Student: How does an antibody grip a surface where oily side chains sit among charges of both signs?

Tutor: That is the problem posed by this largely helical patch on bacterial TsaE, the ATPase subunit of the tRNA threonylcarbamoyltransferase complex. All the structures here are predictions, and every effect on binding is a computational judgment of the modelled interface, not a measurement.

Student: The target sequence is: MIIKANLDNLDLVVNEFGDNGIYLLQGDLASGKTTLVNKIANKKLNQKAISPTFSVLNTYKNDTNTIYHYDIYQKGTKVFIENGLFENLFNDGLHLIEWADDDFIKILEQFALEYKIVKISTNNEGRLYEFS

The starting antibody Fv is: VH: DVQLQESGPSLVKPSQTLSLTCSVTGDYNNYDFWSWIRKFPGNRLEYMGFVFIENVSTYNPSLKSRISITRDTSKNQYYLDLNSVTTEDTATYYCANLVKGYWGQGTLVTVSA VL: DIVLTQSPATLSVTPGNSVSLSCRASQSVGNRLHWYQQKSHESPRLLIKYASQQISGIPSRFSGSGSGTDFTLSINSVETEDFGMYFCQQARSLIPTFGGGTKLEIK

Predicted complex (target, then binder):
């Protein structure tokens, strides 16, 4: 499924995210991954998301929903596991992972954790969001 | 297919370290997680922990101070060390991959004075 | 820790009859519940994954149902080869736990 959107109609993309599940956000630097997470957090929780530039995980929560926002760019999958963060993926909630690598995906598959990939790309007309 | 085989002593004295080896043969993936599980007399199963690539391991908190699980990728072997054993550690020990459903034959270890 | 309670502890059945084995979780595990069979002097064998998903090579007389906290393994028309121990296992947490087992024996 492919959705074309910009900032004005990004809710079209946000509405495709469930309240639970693991979503791997793929795209180049400045592709809008953190912007999308912020929009999701605002829509589902009425909260602002902050880039986890120096943290690996930020958690956003209200009475009914939890969003876990991960950025593993700097530390990678091995350090993620060594720090005990992989256990967090087993909690209920919406897990949004920026910069998951192939090792991360292989580990999800080894534990039979279901995930979806959201590829974010740009063209002359805006951004494309491909859900797979 | 994958074959798992546990090896090690069948009798260990209290306060000693229990050391077991799991040998893996067949068509396996280096990204597989290899686990140790034990079955006590009375059929209770306890998951002990697993090892991933480069000896990154996770353990059952009930055992964390006493357990070490490591691997030697060049030999396709996985190791369990359980320190300071007591008679309560008497069990059949299995190496396994629970996600893929592979289990070794199991090896009975008795802890007795 | 998530506690799995299996009942009954022992189930006696005449071959040809059908049975149901129960596994109850102390908190919701969604569909992340697996079933194993272990016969005497054998290692456990995976029968059902994710509450109801069948495994290639496992007879179709084994089926699973349930979600959340209540799960059932059904065996239609029990055969003599089915006698042994049956365990449930939750995969909701990183460190899984197992039920205490149900012994299926000939009546």
């Amino acid at each position: 499924m492919i959705i074309k959107a910009n900032l004005d109609n990004l809710d079209l993309v946000v509405n495709e995210f469930g309240d639970n599940g693991i979503y791997l956000l793929q795209g180049d630097l400045a592709s809008g991954k953190t912007t999308l997470v912020n929009k999701i957090a605002n829509k589902k929780l009425n909260q602002k998301a902050i880039s986890p530039t120096f943290s690996v995980l930020n958690t956003y929560k209200n009475d009914t929903n939890t969003i876990y926002h991960y950025d593993i760019y700097q530390k990678g999958t091995k350090v993620f596991i060594e720090n005990g963060l992989f256990e967090n993926l087993f909690n209920d909630g919406l897990h949004l992972i920026e910069w998951a690598d192939d090792d991360f995906i292989k580990i999800l598959e080894q534990f039979a954790l279901e995930y979806k990939i959201v590829k974010i790309s740009t063209n002359n007309e805006g951004r494309l969001y491909e859900f797979s | 297919d994958v074959q798992l085989q546990e090896s090690g002593p069948s009798l260990v004295k209290p306060s000693q370290t229990l050391s077991l080896t799991c040998s893996v043969t067949g068509d396996y993936n280096n990204y597989d997680f290899w686990s140790w599980i034990r079955k006590f007399p009375g059929n209770r199963l306890e998951y002990m922990g697993f090892v991933f690539i480069e000896n990154v391991s996770t353990y059952n908190p009930s055992l964390k101070s006493r357990i070490s699980i490591t691997r030697d990728t060049s030999k396709n072997q996985y190791y369990l060390d359980l320190n300071s054993v007591t008679t309560e550690d008497t069990a059949t020990y299995y190496c396994a991959n629970l996600v893929k459903g592979y289990w070794g034959q199991g090896t009975l270890v008795t802890v007795s004075a | 820790d998530i506690v799995l309670t299996q009942s009954p502890a022992t189930l006696s059945v005449t071959p040809g009859n059908s049975v149901s084995l129960s596994c109850r979780a102390s908190q919701s595990v969604g569909n992340r519940l697996h079933w194993y069979q272990q016969k005497s002097h054998e290692s456990p064998r995976l029968l059902i994954k994710y509450a109801s998903q069948q495994i290639s090579g496992i007879p179709s007389r084994f089926s699973g149902s349930g979600s959340g906290t209540d799960f059932t393994l059904s065996i239609n028309s029990v055969e003599t080869e089915d006698f042994g121990m049956y365990f449930c296992q939750q995969a909701r947490s990183l460190i899984p736990t197992f039920g205490g087992g149900t012994k299926l024996e000939i009546k």

Tutor: We number sequentially along each chain. Antibody residues carry HC or LC, for heavy or light chain, and all others belong to the target. Each design edits the parent, the best version so far.

Student: What does HC Glu54Leu do?

Tutor: Computed binding goes up, making this the parent. In CDR-H2, glutamate forms a salt bridge with Lys78, whereas leucine packs against both Thr77 and Lys78. Lysine has a long hydrocarbon stem, and covering it may be worth more than pairing with its charge.

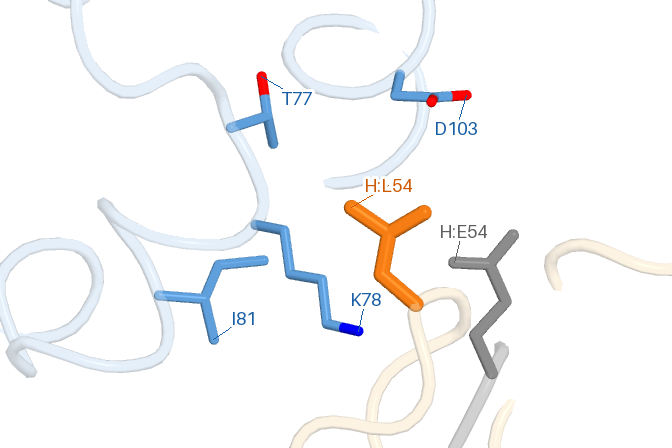
HC Glu54Leu near Thr77 and Lys78, with the old side chain gray, the new one orange and target residues blue. Here and below, any dashes link polar atoms that lie close in one sampled model; the text follows the consensus of the predictions, so the two can differ.

Student: And HC Val56Glu, in the same loop?

Tutor: Computed binding goes down, so valine stays. Valine touches Lys78, Ile81 and Glu82, while glutamate keeps only the last two. A negative charge probably sits poorly between an oily isoleucine and another acid.

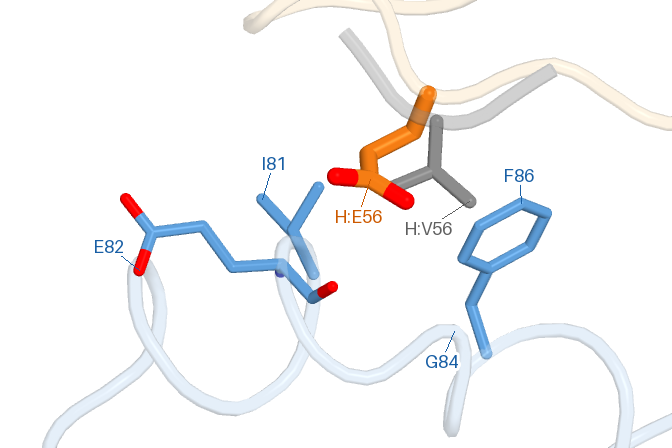
HC Val56Glu with Ile81 and Glu82.

Student: How about LC Arg92Lys with LC Leu94Tyr?

Tutor: Computed binding holds steady, and the parent stands. In CDR-L3, lysine retains arginine's salt bridge to Asp92 but loses its hydrogen bond to the Phe90 backbone. Tyrosine covers Glu87, Phe90 and Phe111 as leucine does, so the pair largely preserves the existing chemistry.

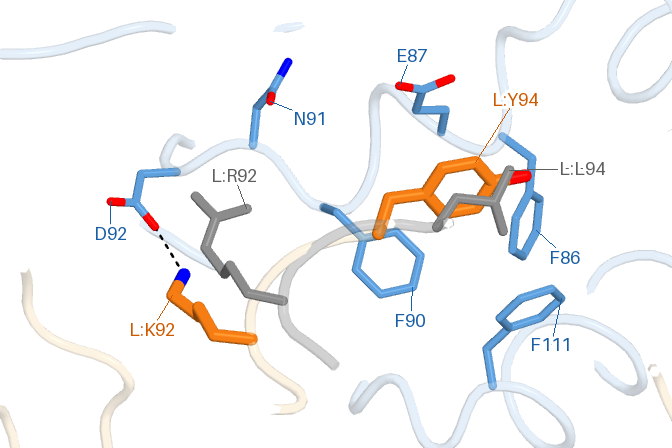
LC Arg92Lys and LC Leu94Tyr with Glu87, Phe90, Asp92 and Phe111.

Student: What about HC Phe33Ile, HC Phe52Ile and HC Asn55Asp together?

Tutor: Up goes computed binding, and all three carry forward. HC Ile33, in CDR-H1, still meets Gln110 and Phe111. HC Ile52 keeps Ile107 but gives up Ile81, Phe86 and Phe111, and HC Asp55 only grazes Lys78. New backbone hydrogen bonds link HC Leu54 to Lys78 and LC Leu94 to Glu87. Smaller side chains may let the loops settle, though no single edit can take the credit.

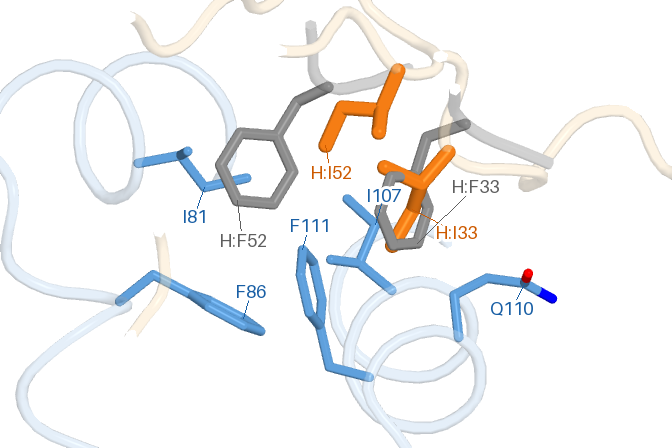
HC Phe33Ile and HC Phe52Ile with Ile107, Gln110 and Phe111.

Student: Suppose we combine HC Tyr31Val, HC Phe50Tyr and LC Arg92Met.

Tutor: Computed binding is about the same, so none is kept. In CDR-H1, valine loses tyrosine's contacts with Asp103, Lys106 and Gln110. HC Tyr50 still rests on Phe111, while methionine gives up the hydrogen bond to Phe90. Either the lost contacts matter little, or new packing by neighbouring residues compensates.

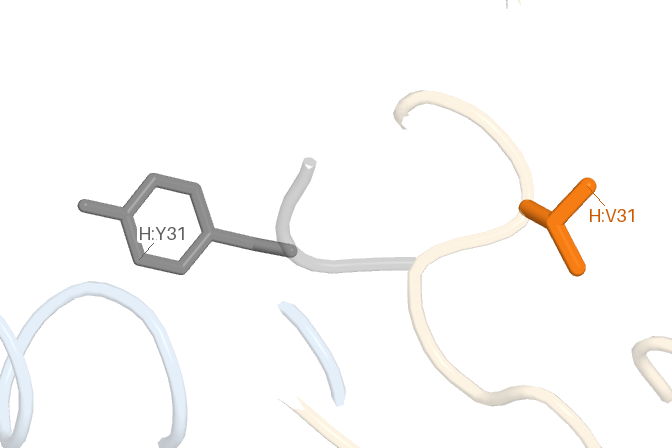
HC Tyr31Val, with no target residue close enough to be drawn.

Student: And LC Ala91Lys with LC Leu94Tyr?

Tutor: Computed binding stays level, leaving the parent in place. LC position 91 only brushes Phe90 with either side chain. Tyrosine again matches leucine's packing, though the backbone hydrogen bond to Glu87 disappears. The extra bulk seems to add nothing.

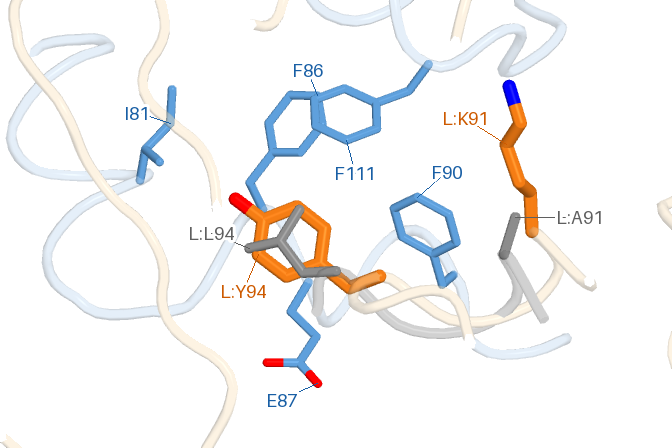
LC Ala91Lys and LC Leu94Tyr with Glu87, Phe90 and Phe111.

Student: What happens with HC Tyr31Asp and HC Ile53Leu?

Tutor: Computed binding goes up, and both join the parent. Aspartate trades tyrosine's contacts for a backbone hydrogen bond to Gln110. In CDR-H2, isoleucine reaches only Ile107, while leucine also reaches Asp103 and Lys106. Leucine branches farther from the backbone and may take over the surface that tyrosine vacates.

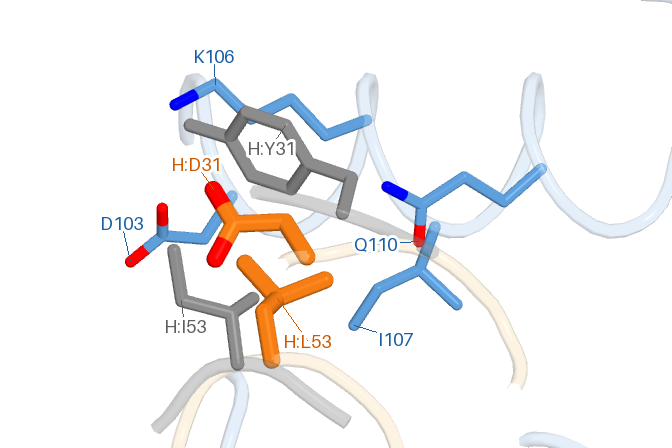
HC Tyr31Asp and HC Ile53Leu with Asp103, Lys106, Ile107 and Gln110.

Student: How do HC Asp31Met and LC Tyr50Leu fare?

Tutor: Computed binding goes down sharply, and both are dropped. The backbone hydrogen bond from HC position 31 to Gln110 vanishes, as does the CDR-L2 tyrosine's faint touch on Ala112. Neither replacement finds a stable partner, but such small losses hardly explain the fall.

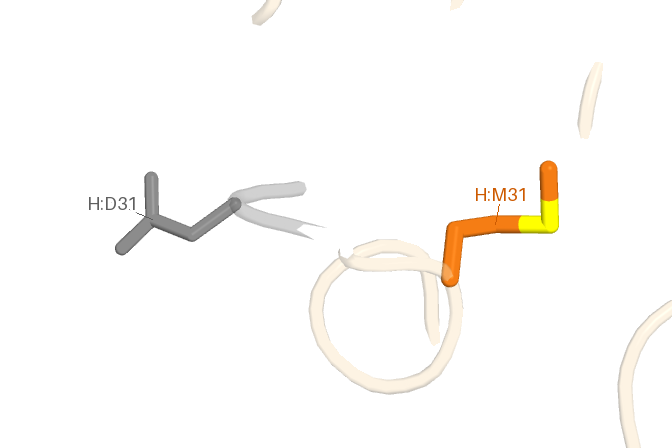
HC Asp31Met, with no target residue close enough to be drawn.

Student: What about HC Leu53Arg, HC Leu54Glu and LC Ser93Ile?

Tutor: Computed binding goes down steeply, so the parent remains. Arginine gains a salt bridge to Asp103 but leaves Lys106 and Ile107. Glutamate still touches Lys78, yet loses Thr77, Asp103 and the backbone hydrogen bond. LC position 93 skims Phe90 either way. Lost nonpolar packing is the likely cost, consistent with the first design.

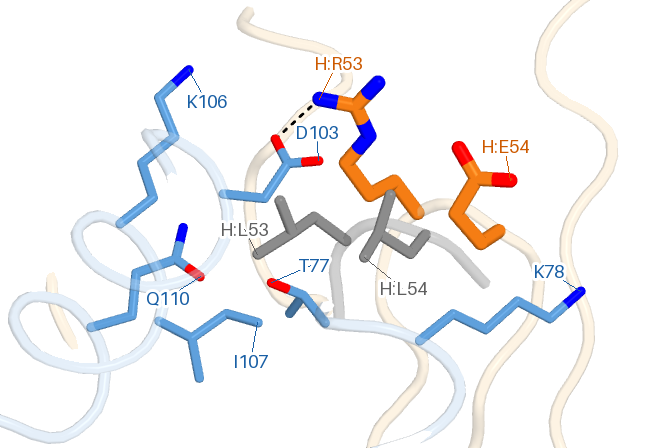
HC Leu53Arg and HC Leu54Glu with Thr77, Lys78, Asp103 and Ile107.

Student: And HC Leu53His with LC Leu94Ile?

Tutor: There is no real change in computed binding, and neither is adopted. Histidine hydrogen-bonds to Asp103 while still covering Lys106 and Ile107, and isoleucine keeps leucine's three partners. Polarity at HC position 53 appears tolerable when the packing survives.

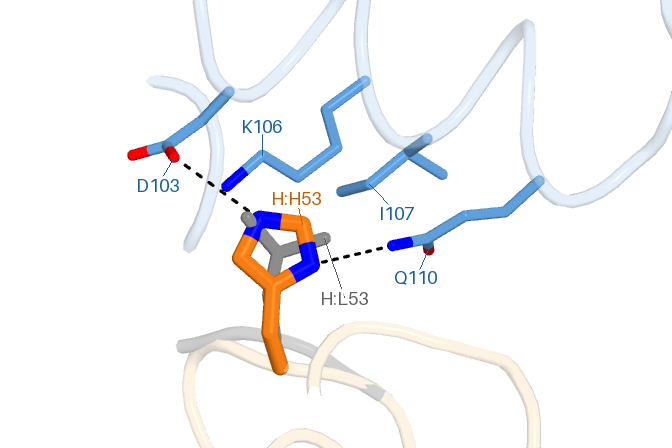
HC Leu53His with Asp103, Lys106 and Ile107.

Student: What do HC Val99Lys and LC Gly30Lys do?

Tutor: With these, computed binding goes up, giving a new parent. In CDR-H3, valine only skims the target, whereas lysine lies against Gln110 and hydrogen-bonds to the Glu109 backbone. In CDR-L1, glycine has no lasting contact, but lysine forms a salt bridge with Asp92. Both add polar partners at little cost in packing, so either could be responsible.

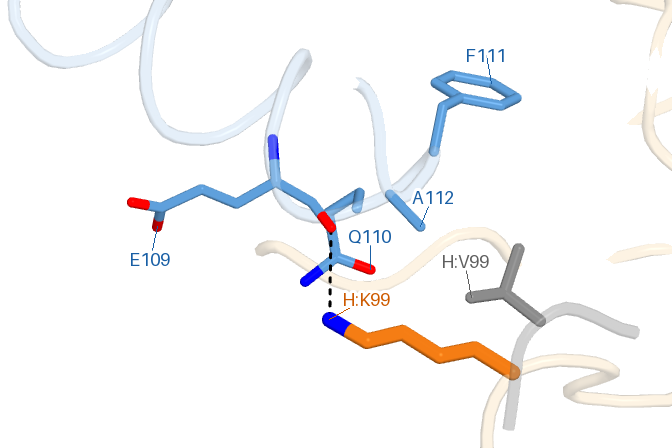
HC Val99Lys with Glu109 and Gln110.

Student: How about HC Phe50Val and LC Leu94Gly?

Tutor: Computed binding goes down a long way, and the pair is discarded. Valine scarcely reaches Phe111, which the CDR-H2 phenylalanine packs against. Glycine abandons Glu87 and Phe111 and only brushes Phe90. HC Ile33 loses Phe111 too, so the hydrophobic centre is probably left poorly covered.

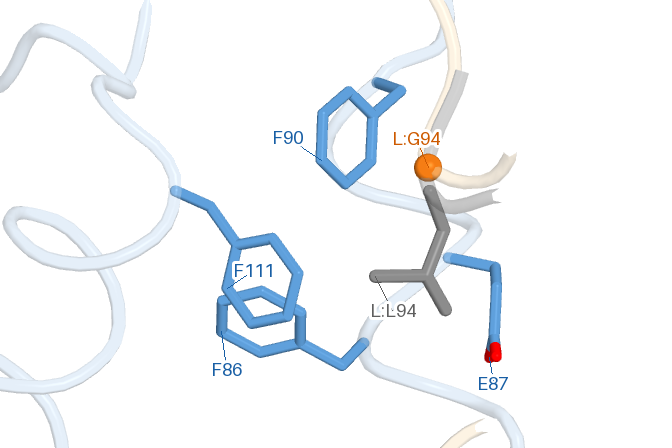
LC Leu94Gly with Glu87, Phe90 and Phe111.

Student: And HC Ile52Trp with LC Arg32Trp?

Tutor: Computed binding goes down heavily, so neither is retained. HC Trp52 leaves Gln110 and adds Ile81, Phe86 and Phe111, but HC Leu54 loses its backbone hydrogen bond to Lys78. In CDR-L1, arginine's hydrogen bonds to the Phe111 and Ala112 backbone give way to packing on Ala112 and Leu113. The extra nonpolar contact apparently cannot repay those bonds.

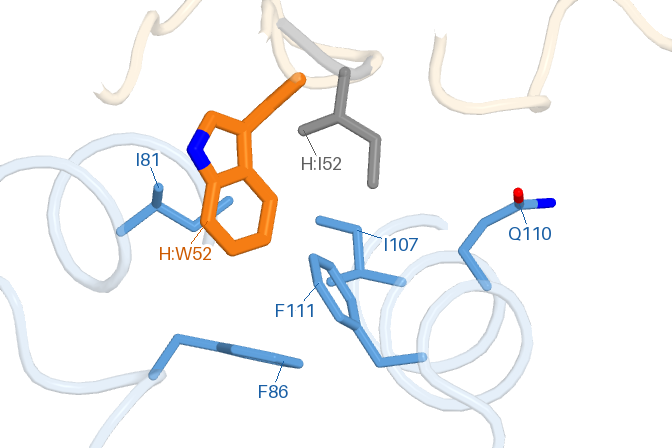
HC Ile52Trp with Ile81, Phe86, Ile107 and Phe111.

Student: What of HC Asp55Tyr and LC Arg32Phe?

Tutor: Computed binding goes down markedly, and the parent is unchanged. Tyrosine gains hydrogen bonds with Lys78 and Asp103, but HC Leu54 loses Thr77 and Lys78. Phenylalanine touches Ala112 without replacing arginine's hydrogen bonds. Both designs that remove this arginine suffer, which suggests it matters, although each also disturbs HC Leu54.

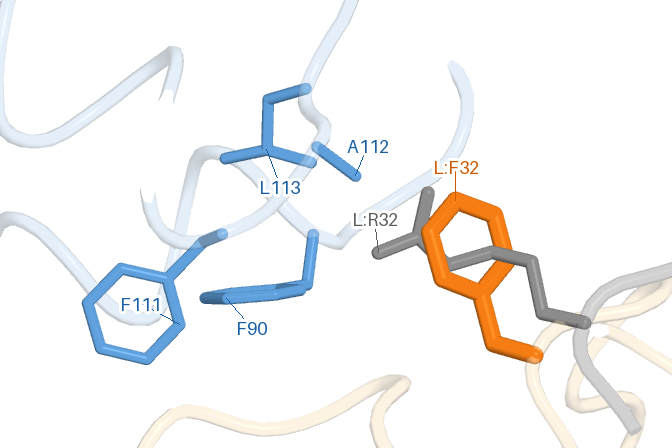
LC Arg32Phe with Phe111 and Ala112.

Student: And HC Asp31Gln alone?

Tutor: Computed binding is essentially unchanged, so aspartate stays. In this parent it forms a salt bridge with Lys106, while glutamine keeps only the packing. That charge pair seems dispensable.

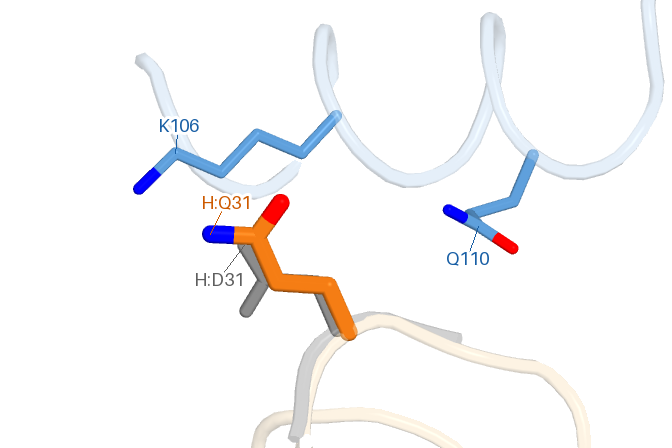
HC Asp31Gln with Lys106 and Gln110.

Student: Which design comes out best?

Tutor: The one completed by HC Val99Lys and LC Gly30Lys. It also carries HC Tyr31Asp, Phe33Ile, Phe52Ile, Ile53Leu, Glu54Leu and Asn55Asp. Its computed binding is far above the start's, and its interface is predicted with confidence.

Its sequence is: VH: DVQLQESGPSLVKPSQTLSLTCSVTGDYNNDDIWSWIRKFPGNRLEYMGFVILLDVSTYNPSLKSRISITRDTSKNQYYLDLNSVTTEDTATYYCANLKKGYWGQGTLVTVSA VL: DIVLTQSPATLSVTPGNSVSLSCRASQSVKNRLHWYQQKSHESPRLLIKYASQQISGIPSRFSGSGSGTDFTLSINSVETEDFGMYFCQQARSLIPTFGGGTKLEIK

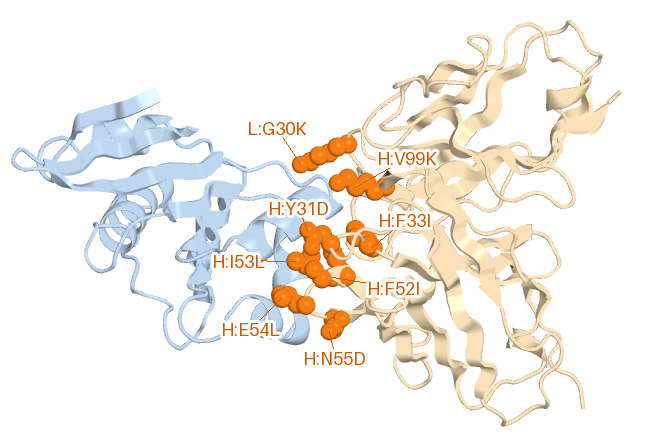
The final complex, with the target pale blue, the antibody pale orange and side chains that differ from the start as orange spheres.

Student: So what does this target want?

Tutor: The predictions favor a nonpolar centre with polar contacts around it. Keep substantial side chains at HC Phe50 and LC Leu94 to cover Phe111 and Phe90, with compact HC Ile33 and HC Ile52 against Gln110 and Ile107. Use HC Leu53 over Lys106 and Ile107, HC Leu54 over Thr77 and Lys78, and HC Val56 against Ile81.

At the edges, they favor long, positive side chains: HC Lys99 and LC Arg32 for the target's backbone at Glu109, Phe111 and Ala112, and LC Lys30 for Asp92.

Avoid acids at HC positions 54 and 56. With less certainty, since those edits come in combinations, avoid hollowing out the centre, putting an aromatic ring in place of LC Arg32, or trading packing for a salt bridge at HC position 53.